# Shaping a minibinder against an Alistipes leucine-rich repeat protein

The target is a leucine-rich repeat protein from Alistipes, of which the sequence here may be a single domain.

Target sequence: MFTTDEAASVKELTLDANTDKTLSGINSLAGIEYFTGLEKLSCTMCEFTSVDLSRNTRLKDLALMYGKLTALDVSCLPELETLNCNNNALTSIDLSHNPKLRSLFVQGNRLTALDVGHNPELELLYINMMPNFTNQIETLDVTKNPKLTQLFAIQMTSLKELRMLQAHKDANILMSVPETTQIIYE

Starting minibinder, 89 residues: MIKVRLEFDDEVIDAENVEIYVEGKNGERVLFLKYEYEDEDGDKMLVEAMIFLKGDEITKLKLDVFKEDEDGEWVLVDPNKKAKAELLN

Modelled complex:
Amino acid sequence: MFTTDEAASVKELTLDANTDKTLSGINSLAGIEYFTGLEKLSCTMCEFTSVDLSRNTRLKDLALMYGKLTALDVSCLPELETLNCNNNALTSIDLSHNPKLRSLFVQGNRLTALDVGHNPELELLYINMMPNFTNQIETLDVTKNPKLTQLFAIQMTSLKELRMLQAHKDANILMSVPETTQIIYE
Amino acid sequence: MIKVRLEFDDEVIDAENVEIYVEGKNGERVLFLKYEYEDEDGDKMLVEAMIFLKGDEITKLKLDVFKEDEDGEWVLVDPNKKAKAELLN
Repeated sequence: MFTTDEAASVKELTLDANTDKTLSGINSLAGIEYFTGLEKLSCTMCEFTSVDLSRNTRLKDLALMYGKLTALDVSCLPELETLNCNNNALTSIDLSHNPKLRSLFVQGNRLTALDVGHNPELELLYINMMPNFTNQIETLDVTKNPKLTQLFAIQMTSLKELRMLQAHKDANILMSVPETTQIIYE
Repeated sequence: MIKVRLEFDDEVIDAENVEIYVEGKNGERVLFLKYEYEDEDGDKMLVEAMIFLKGDEITKLKLDVFKEDEDGEWVLVDPNKKAKAELLN
């Protein structure tokens, strides 16, 4: 790669193992720590099981899609606006350090809980989408998300209770949840 | 009520037989399309499309292509597949 100064000036990095066959089987982001100015990172079909982004604190857009992640630590990313970690194997994710988050795409994981109470800027929340309906969350509270415009939890029949704002109902936001879900408006 | 034609690679899909899940306020709609087919090699394929509408205008299209593996799992083979979409009357 380049000098550490050259890496630090890079703002966007895209790794797509589907379209670039030289990336097939990539299982590590060794060297990412030198990209301290990175604002956007996109890795598609990269098979690493973990990633350390602790030096990439300027990230605004993070996409780690169709991978093998069992854990993802985003606590070091206070500028994060978009997180797409769809189709991995996450069992949890801590979003309490991401106050600027606007878009969250977590479909195709193994989540049993999701706390978005620290994400007041959230507009888009995708939890379950075709073809894989693998998340099994029983309760969801979006009463701290007044800017929410889209909520998709398609076929998440585990969802017994959804807490929303009356403003969400009045705006008739774009949403899909199971018919069996009890919706409580505040 | 809404008919959509999707074109990608050698495939043409008319959406008159697909599911429509979401309709919002002020003419906003999202169409979710799921279409299974076999490719020329006999492999089972799936396309998943999200078509965002405002009134009669398509404002966004997201299309992903999956292939069924030996264990019956859908494996992404082409994320954000470039495609054309057209409202049909």

The site considered spans strands and loops of the target. It offers aromatic residues (Tyr66, Tyr126, Phe152), other nonpolar ones (Met45, Met129, Met130, Pro131, Ile154, Leu174) and polar loop residues (Asn18, Asn132, Asn172).

All structures, and every verdict on whether binding rises, falls or holds steady, are computed rather than measured. Each round modifies the running best, which at first is the starting design, a binder that cannot be placed reliably on the target.

## Round 1: G24Y/E48K

G24Y/E48K is predicted to be harmful and is dropped. It adds an aromatic ring to binder strand 3 and reverses a charge in strand 5. Neither design has a dependable binding geometry, so contacts cannot explain the result, and neither substitution can be blamed alone.

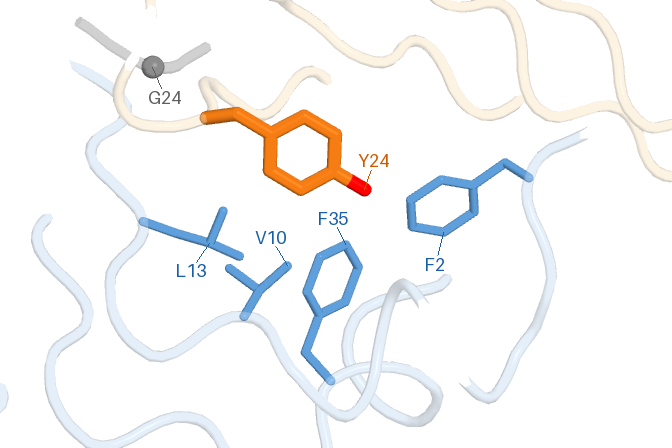
G24Y, with the old binder laid onto the new pose, showing the old side chain in gray, the new in orange, and target Phe2, Val10, Leu13 and Phe35 in blue. Only one of the repeated predictions is pictured each time, with dashes for its possible hydrogen bonds; the discussion ignores those that don't recur across predictions.

## Round 2: G24R

G24R is expected to reduce affinity, so the binder keeps Gly24. Its placement remains uncertain. Both variants with a large side chain here fare worse, which may reflect a need for glycine's small size or flexibility, although no contacts establish this.

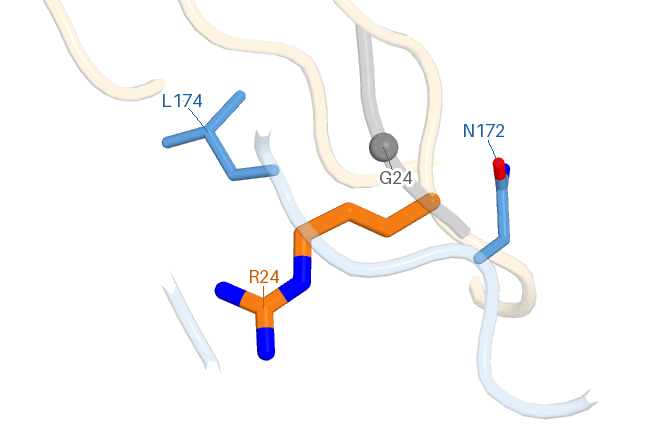
G24R with target Asn172 and Leu174.

## Round 3: I20L

The conservative substitution I20L, in binder strand 3, is predicted to be harmful. There is again no trustworthy interface to interpret. Isoleucine branches close to the backbone and generally suits strands better than leucine, which offers a possible reason. Ile20 stays.

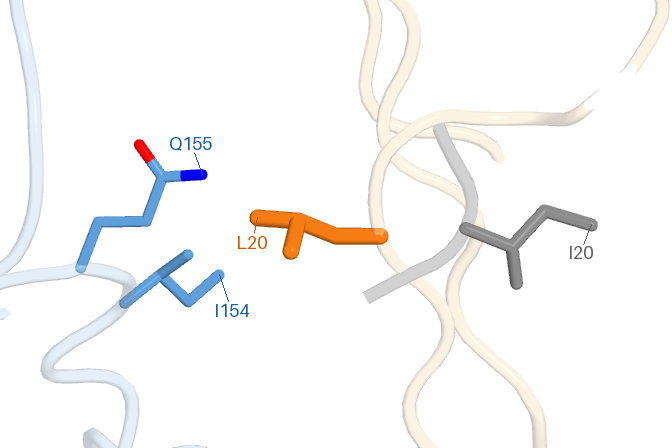
I20L with target Ile154 and Gln155, the old binder superimposed on the new pose.

## Round 4: D78P

D78P is expected to enhance affinity and gives a new running best. The binder now adopts a credible pose, with Pro78, in a loop, resting against target Asn18 and Thr19. Proline removes a negative charge and restricts the backbone, so it may hold the loop in a shape that fits this surface.

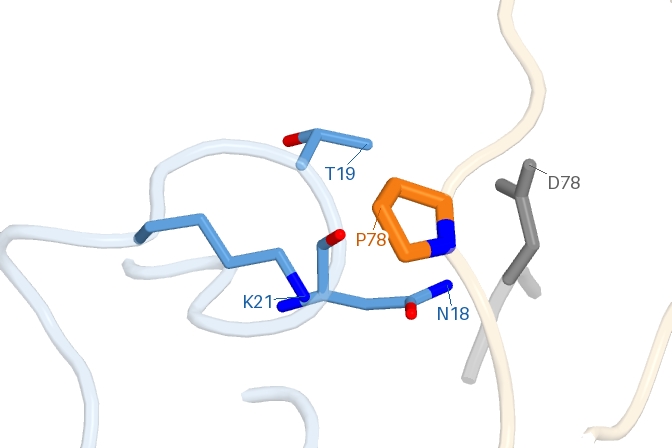
D78P with target Asn18, Thr19 and Lys21.

## Round 5: M50L

A reduction in affinity is expected from M50L, which is set aside. In binder strand 5, Met50 lies against target Tyr126, Met129 and Phe152; with leucine, the complex is no longer well defined. Methionine's long, flexible chain and polarizable sulfur probably fit these aromatic rings better than a shorter, branched group.

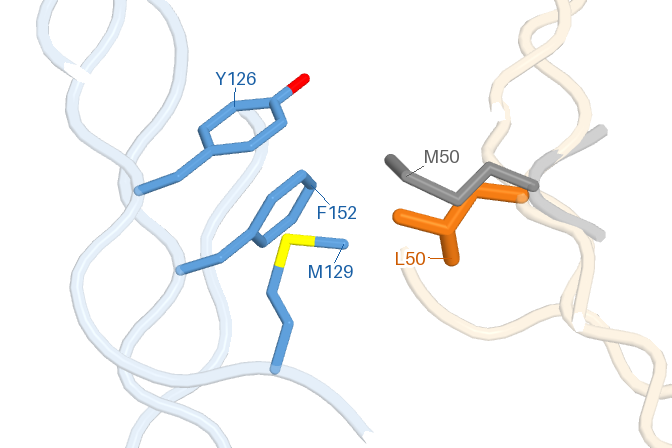
M50L with target Tyr126, Met129 and Phe152.

## Round 6: L76N

L76N is predicted to be harmful and is not kept. Leu76, in binder strand 7, contacts target Asn18 and Tyr66, whereas the asparagine variant cannot be positioned with confidence. A small polar amide is presumably a poor replacement for nonpolar surface against the tyrosine ring.

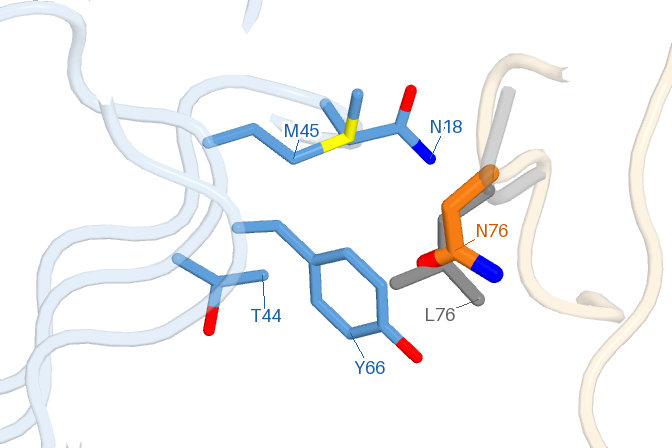
L76N with target Asn18, Thr44, Met45 and Tyr66.

## Round 7: F66L

F66L is predicted to be harmless, but brings no gain and is not adopted. Phe66, in binder strand 6, meets target Tyr66 and Pro131, while leucine reaches only Tyr66. This suggests that neither the aromatic ring nor its contact with the proline is essential.

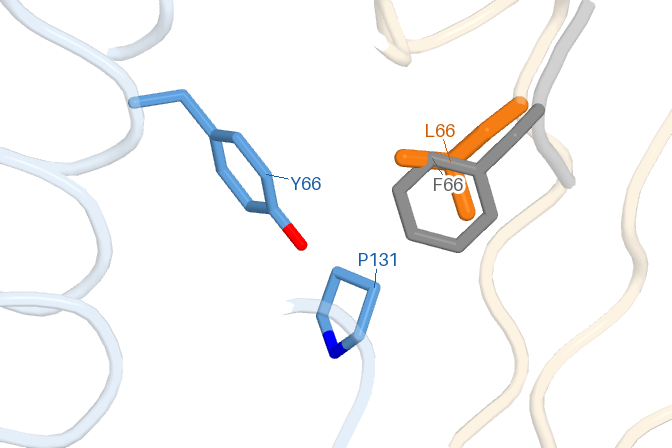
F66L with target Tyr66 and Pro131.

## Round 8: L76Y

L76Y is expected to enhance affinity and joins the running best. Where leucine met target Asn18 and Tyr66, tyrosine lies across Thr44, Met45 and Tyr66. Taken with the asparagine result, this suggests that the position rewards a broad packing surface.

Contacts also shift elsewhere and may contribute. Binder Glu19 now reaches target Met130, binder Leu46 meets Pro131, and binder Pro78 meets Met45, while binder Val22 leaves target Phe152.

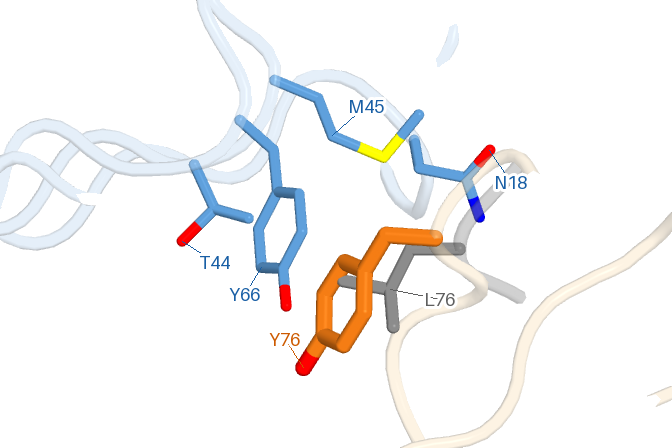
L76Y with target Asn18, Thr44, Met45 and Tyr66.

## Round 9: E23G

E23G is predicted to be very harmful and is discarded. Glu23, in binder strand 3, only grazes target Asn172 and Leu174, yet glycine leaves the binder without a reliable pose. Such light contacts do not explain so large a loss. A glycine next to binder Gly24 may instead make the strand too flexible.

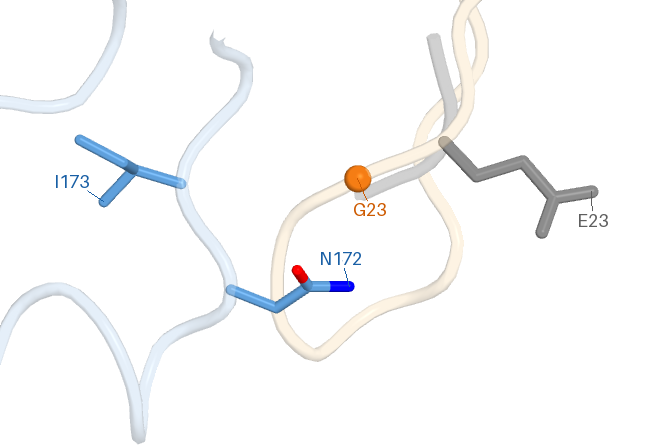
E23G with target Asn172 and Ile173, the variant laid onto the earlier design's pose.

## Round 10: K62Q

With K62Q, affinity is expected to stay about the same, and the running best is unchanged. Lysine and glutamine at this position in binder strand 6 both just brush target Tyr126. The positive charge therefore seems to matter little.

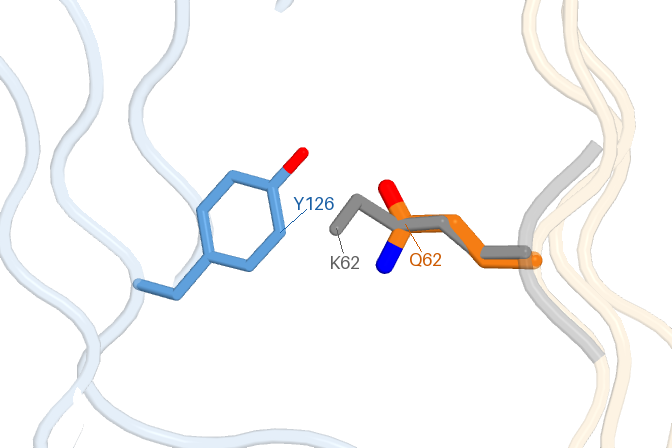
K62Q with target Tyr126.

## Round 11: E16D/L46V/K60E

Together, E16D/L46V/K60E are predicted to be helpful, and all are carried forward. Leu46, in binder strand 5, touched target Pro131, but the shorter valine makes no persistent contact. Binder positions 16, in a loop, and 60, in strand 6, have no stable target partner before or after.

The contacts thus leave the gain unexplained. Valine's preference for strands or the more negative surface might contribute, but no substitution is tested separately.

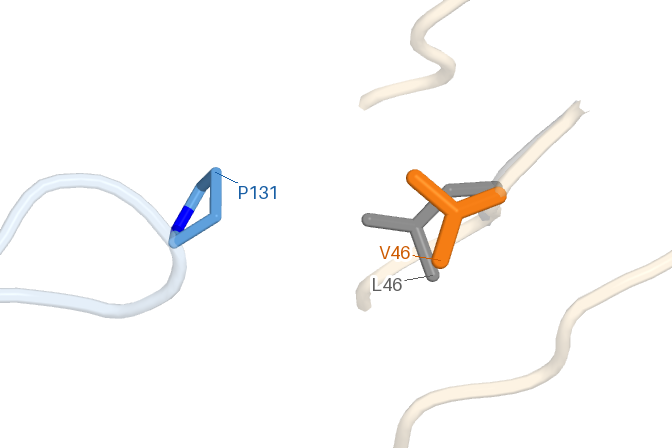
L46V with target Pro131.

## Round 12: E19Y

E19Y is predicted to be harmless, though no improvement, so Glu19 remains in binder strand 3. Either side chain rests on target Met130, but in the tyrosine variant binder Phe32 loses its contact with that methionine. The new ring may simply trade one packing interaction for another.

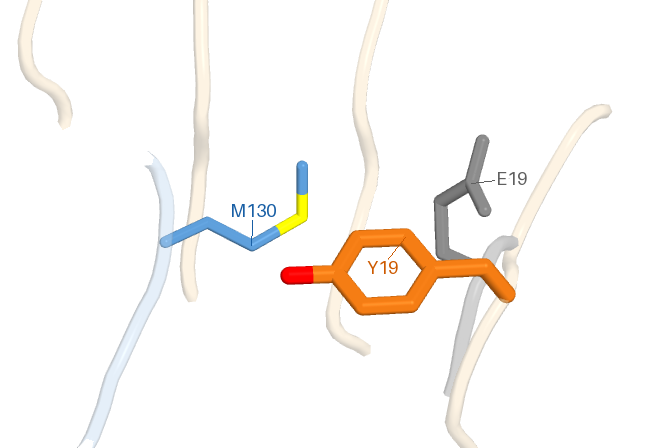
E19Y with target Met130.

## Round 13: K25E

The charge reversal K25E is expected to reduce affinity and is rejected. Lys25, in binder strand 3, lies against target Ala171, whereas glutamate only skims Ala171 and Asn172. Looser packing, or repulsion from nearby target Asp170, could be responsible. A new backbone hydrogen bond between binder Trp74 and target Asn132 apparently does not compensate.

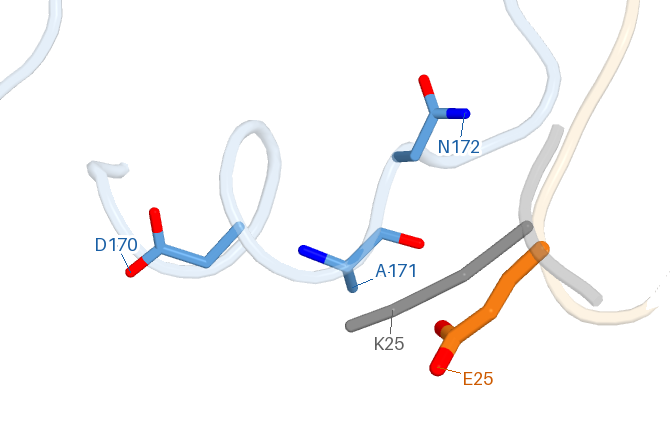
K25E with target Asp170, Ala171 and Asn172.

## Round 14: E23D/K62M

E23D/K62M is predicted to be harmful, and neither substitution is kept. The contacts offer no explanation. Binder Asp23 grazes target Asn172 and Leu174 as glutamate did, and binder Met62 sits against target Tyr126, as Lys62 does in the running best. Aspartate's low strand propensity would fit the earlier glycine result, but its effect cannot be separated from the methionine's.

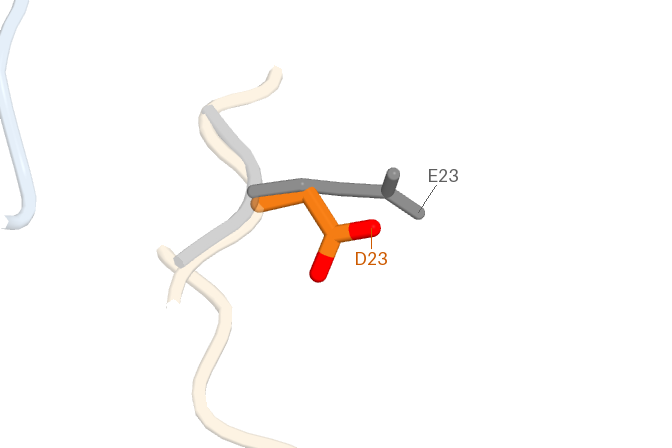
E23D, with no target residue near enough to be drawn.

## Round 15: V22D

V22D is expected to reduce affinity sharply, so Val22 stays in binder strand 3. Valine nestles against target Leu174 and Met175, while aspartate holds no lasting contact, probably because burying a charge on this nonpolar patch is costly.

The disturbance also spreads. Binder Ile20 parts from target Ile154, and binder Met50 from target Tyr126. Backbone hydrogen bonding to target Asn172 moves from binder Gly24 to Glu23, suggesting that the strand shifts.

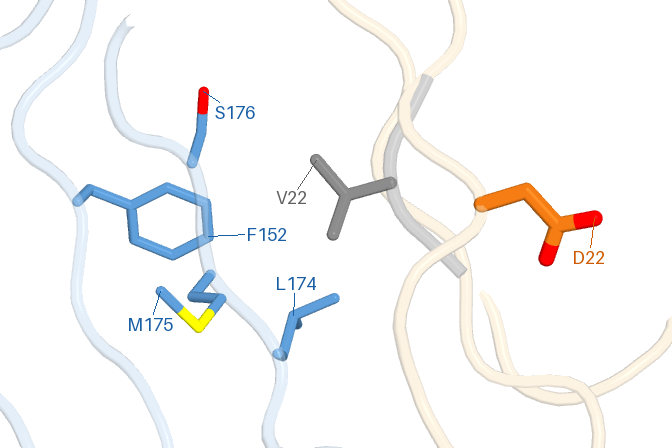
V22D with target Phe152, Leu174, Met175 and Ser176.

## Round 16: K25N/E48V

K25N/E48V is predicted to be helpful and becomes the running best. Binder Asn25 replaces lysine's packing against target Ala171 with a hydrogen bond to that residue's backbone. In binder strand 5, Val48 keeps glutamate's contacts with target Met130 and Pro131, but presents an uncharged surface to these nonpolar residues.

Binder Glu23 also gains a backbone hydrogen bond to target Asn172, and binder Val46 now reaches target Pro131. Both substitutions are chemically plausible sources of the gain, and neither can be credited alone.

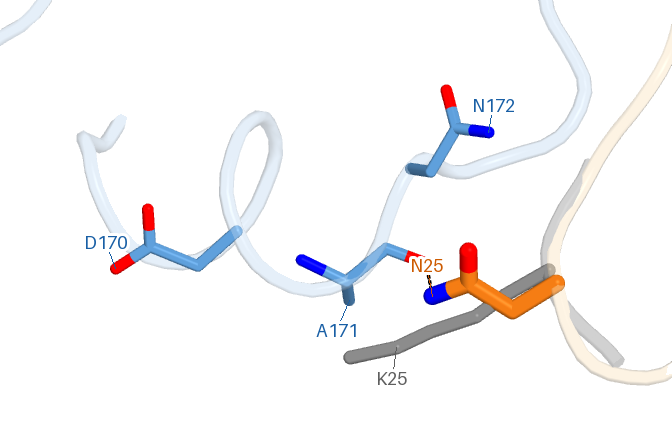
K25N with target Asp170, Ala171 and Asn172.

## The resulting design and the target's preferences

The best design overall comes from round 16 and carries E16D/K25N/L46V/E48V/K60E/L76Y/D78P. It is predicted to bind far better than the starting design, and its interface is modelled with confidence.

Final sequence: MIKVRLEFDDEVIDADNVEIYVEGNNGERVLFLKYEYEDEDGDKMVVVAMIFLKGDEITELKLDVFKEDEDGEWVYVPPNKKAKAELLN

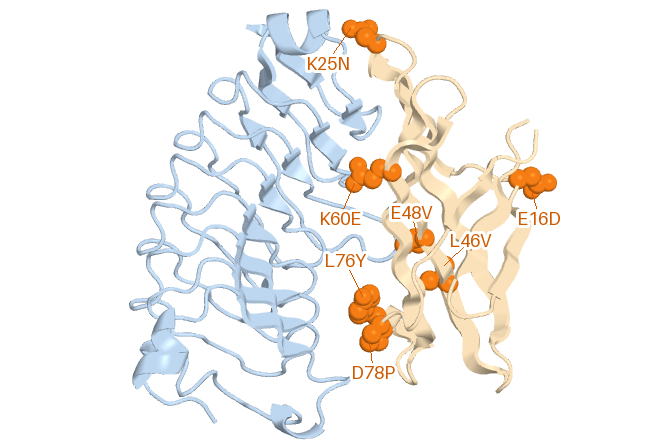
The whole final complex, with the target pale blue, the binder pale orange and side chains that differ from the start as orange spheres.

The predictions favor a largely nonpolar binder sheet. At its center, flexible Met50 meets target Tyr126, Met129 and Phe152, while binder Phe32, never varied, covers target Met129, Met130, Phe152 and Ile154. Binder Val46, Val48, Phe66 and Trp74 gather around target Pro131. On one flank, the favored binder residues are a broad aromatic at 76, against target Met45 and Tyr66, and proline at 78, against target Asn18 and Met45.

On the other flank, the predictions favor branched nonpolar residues at binder positions 20 and 22, facing target Ile154, Leu174 and Met175. Binder Glu23 and Gly24 follow with backbone hydrogen bonds to target Asn172. A neutral amide at binder position 25, favored in combination with Val48, bonds to the backbone of target Ala171.

Binder positions 19, 62 and 66 appear to tolerate tyrosine, glutamine and leucine, respectively. The predictions argue most strongly against aspartate at 22 and glycine at 23, and also against leucine at 20 or 50, arginine at 24, glutamate at 25 and asparagine at 76.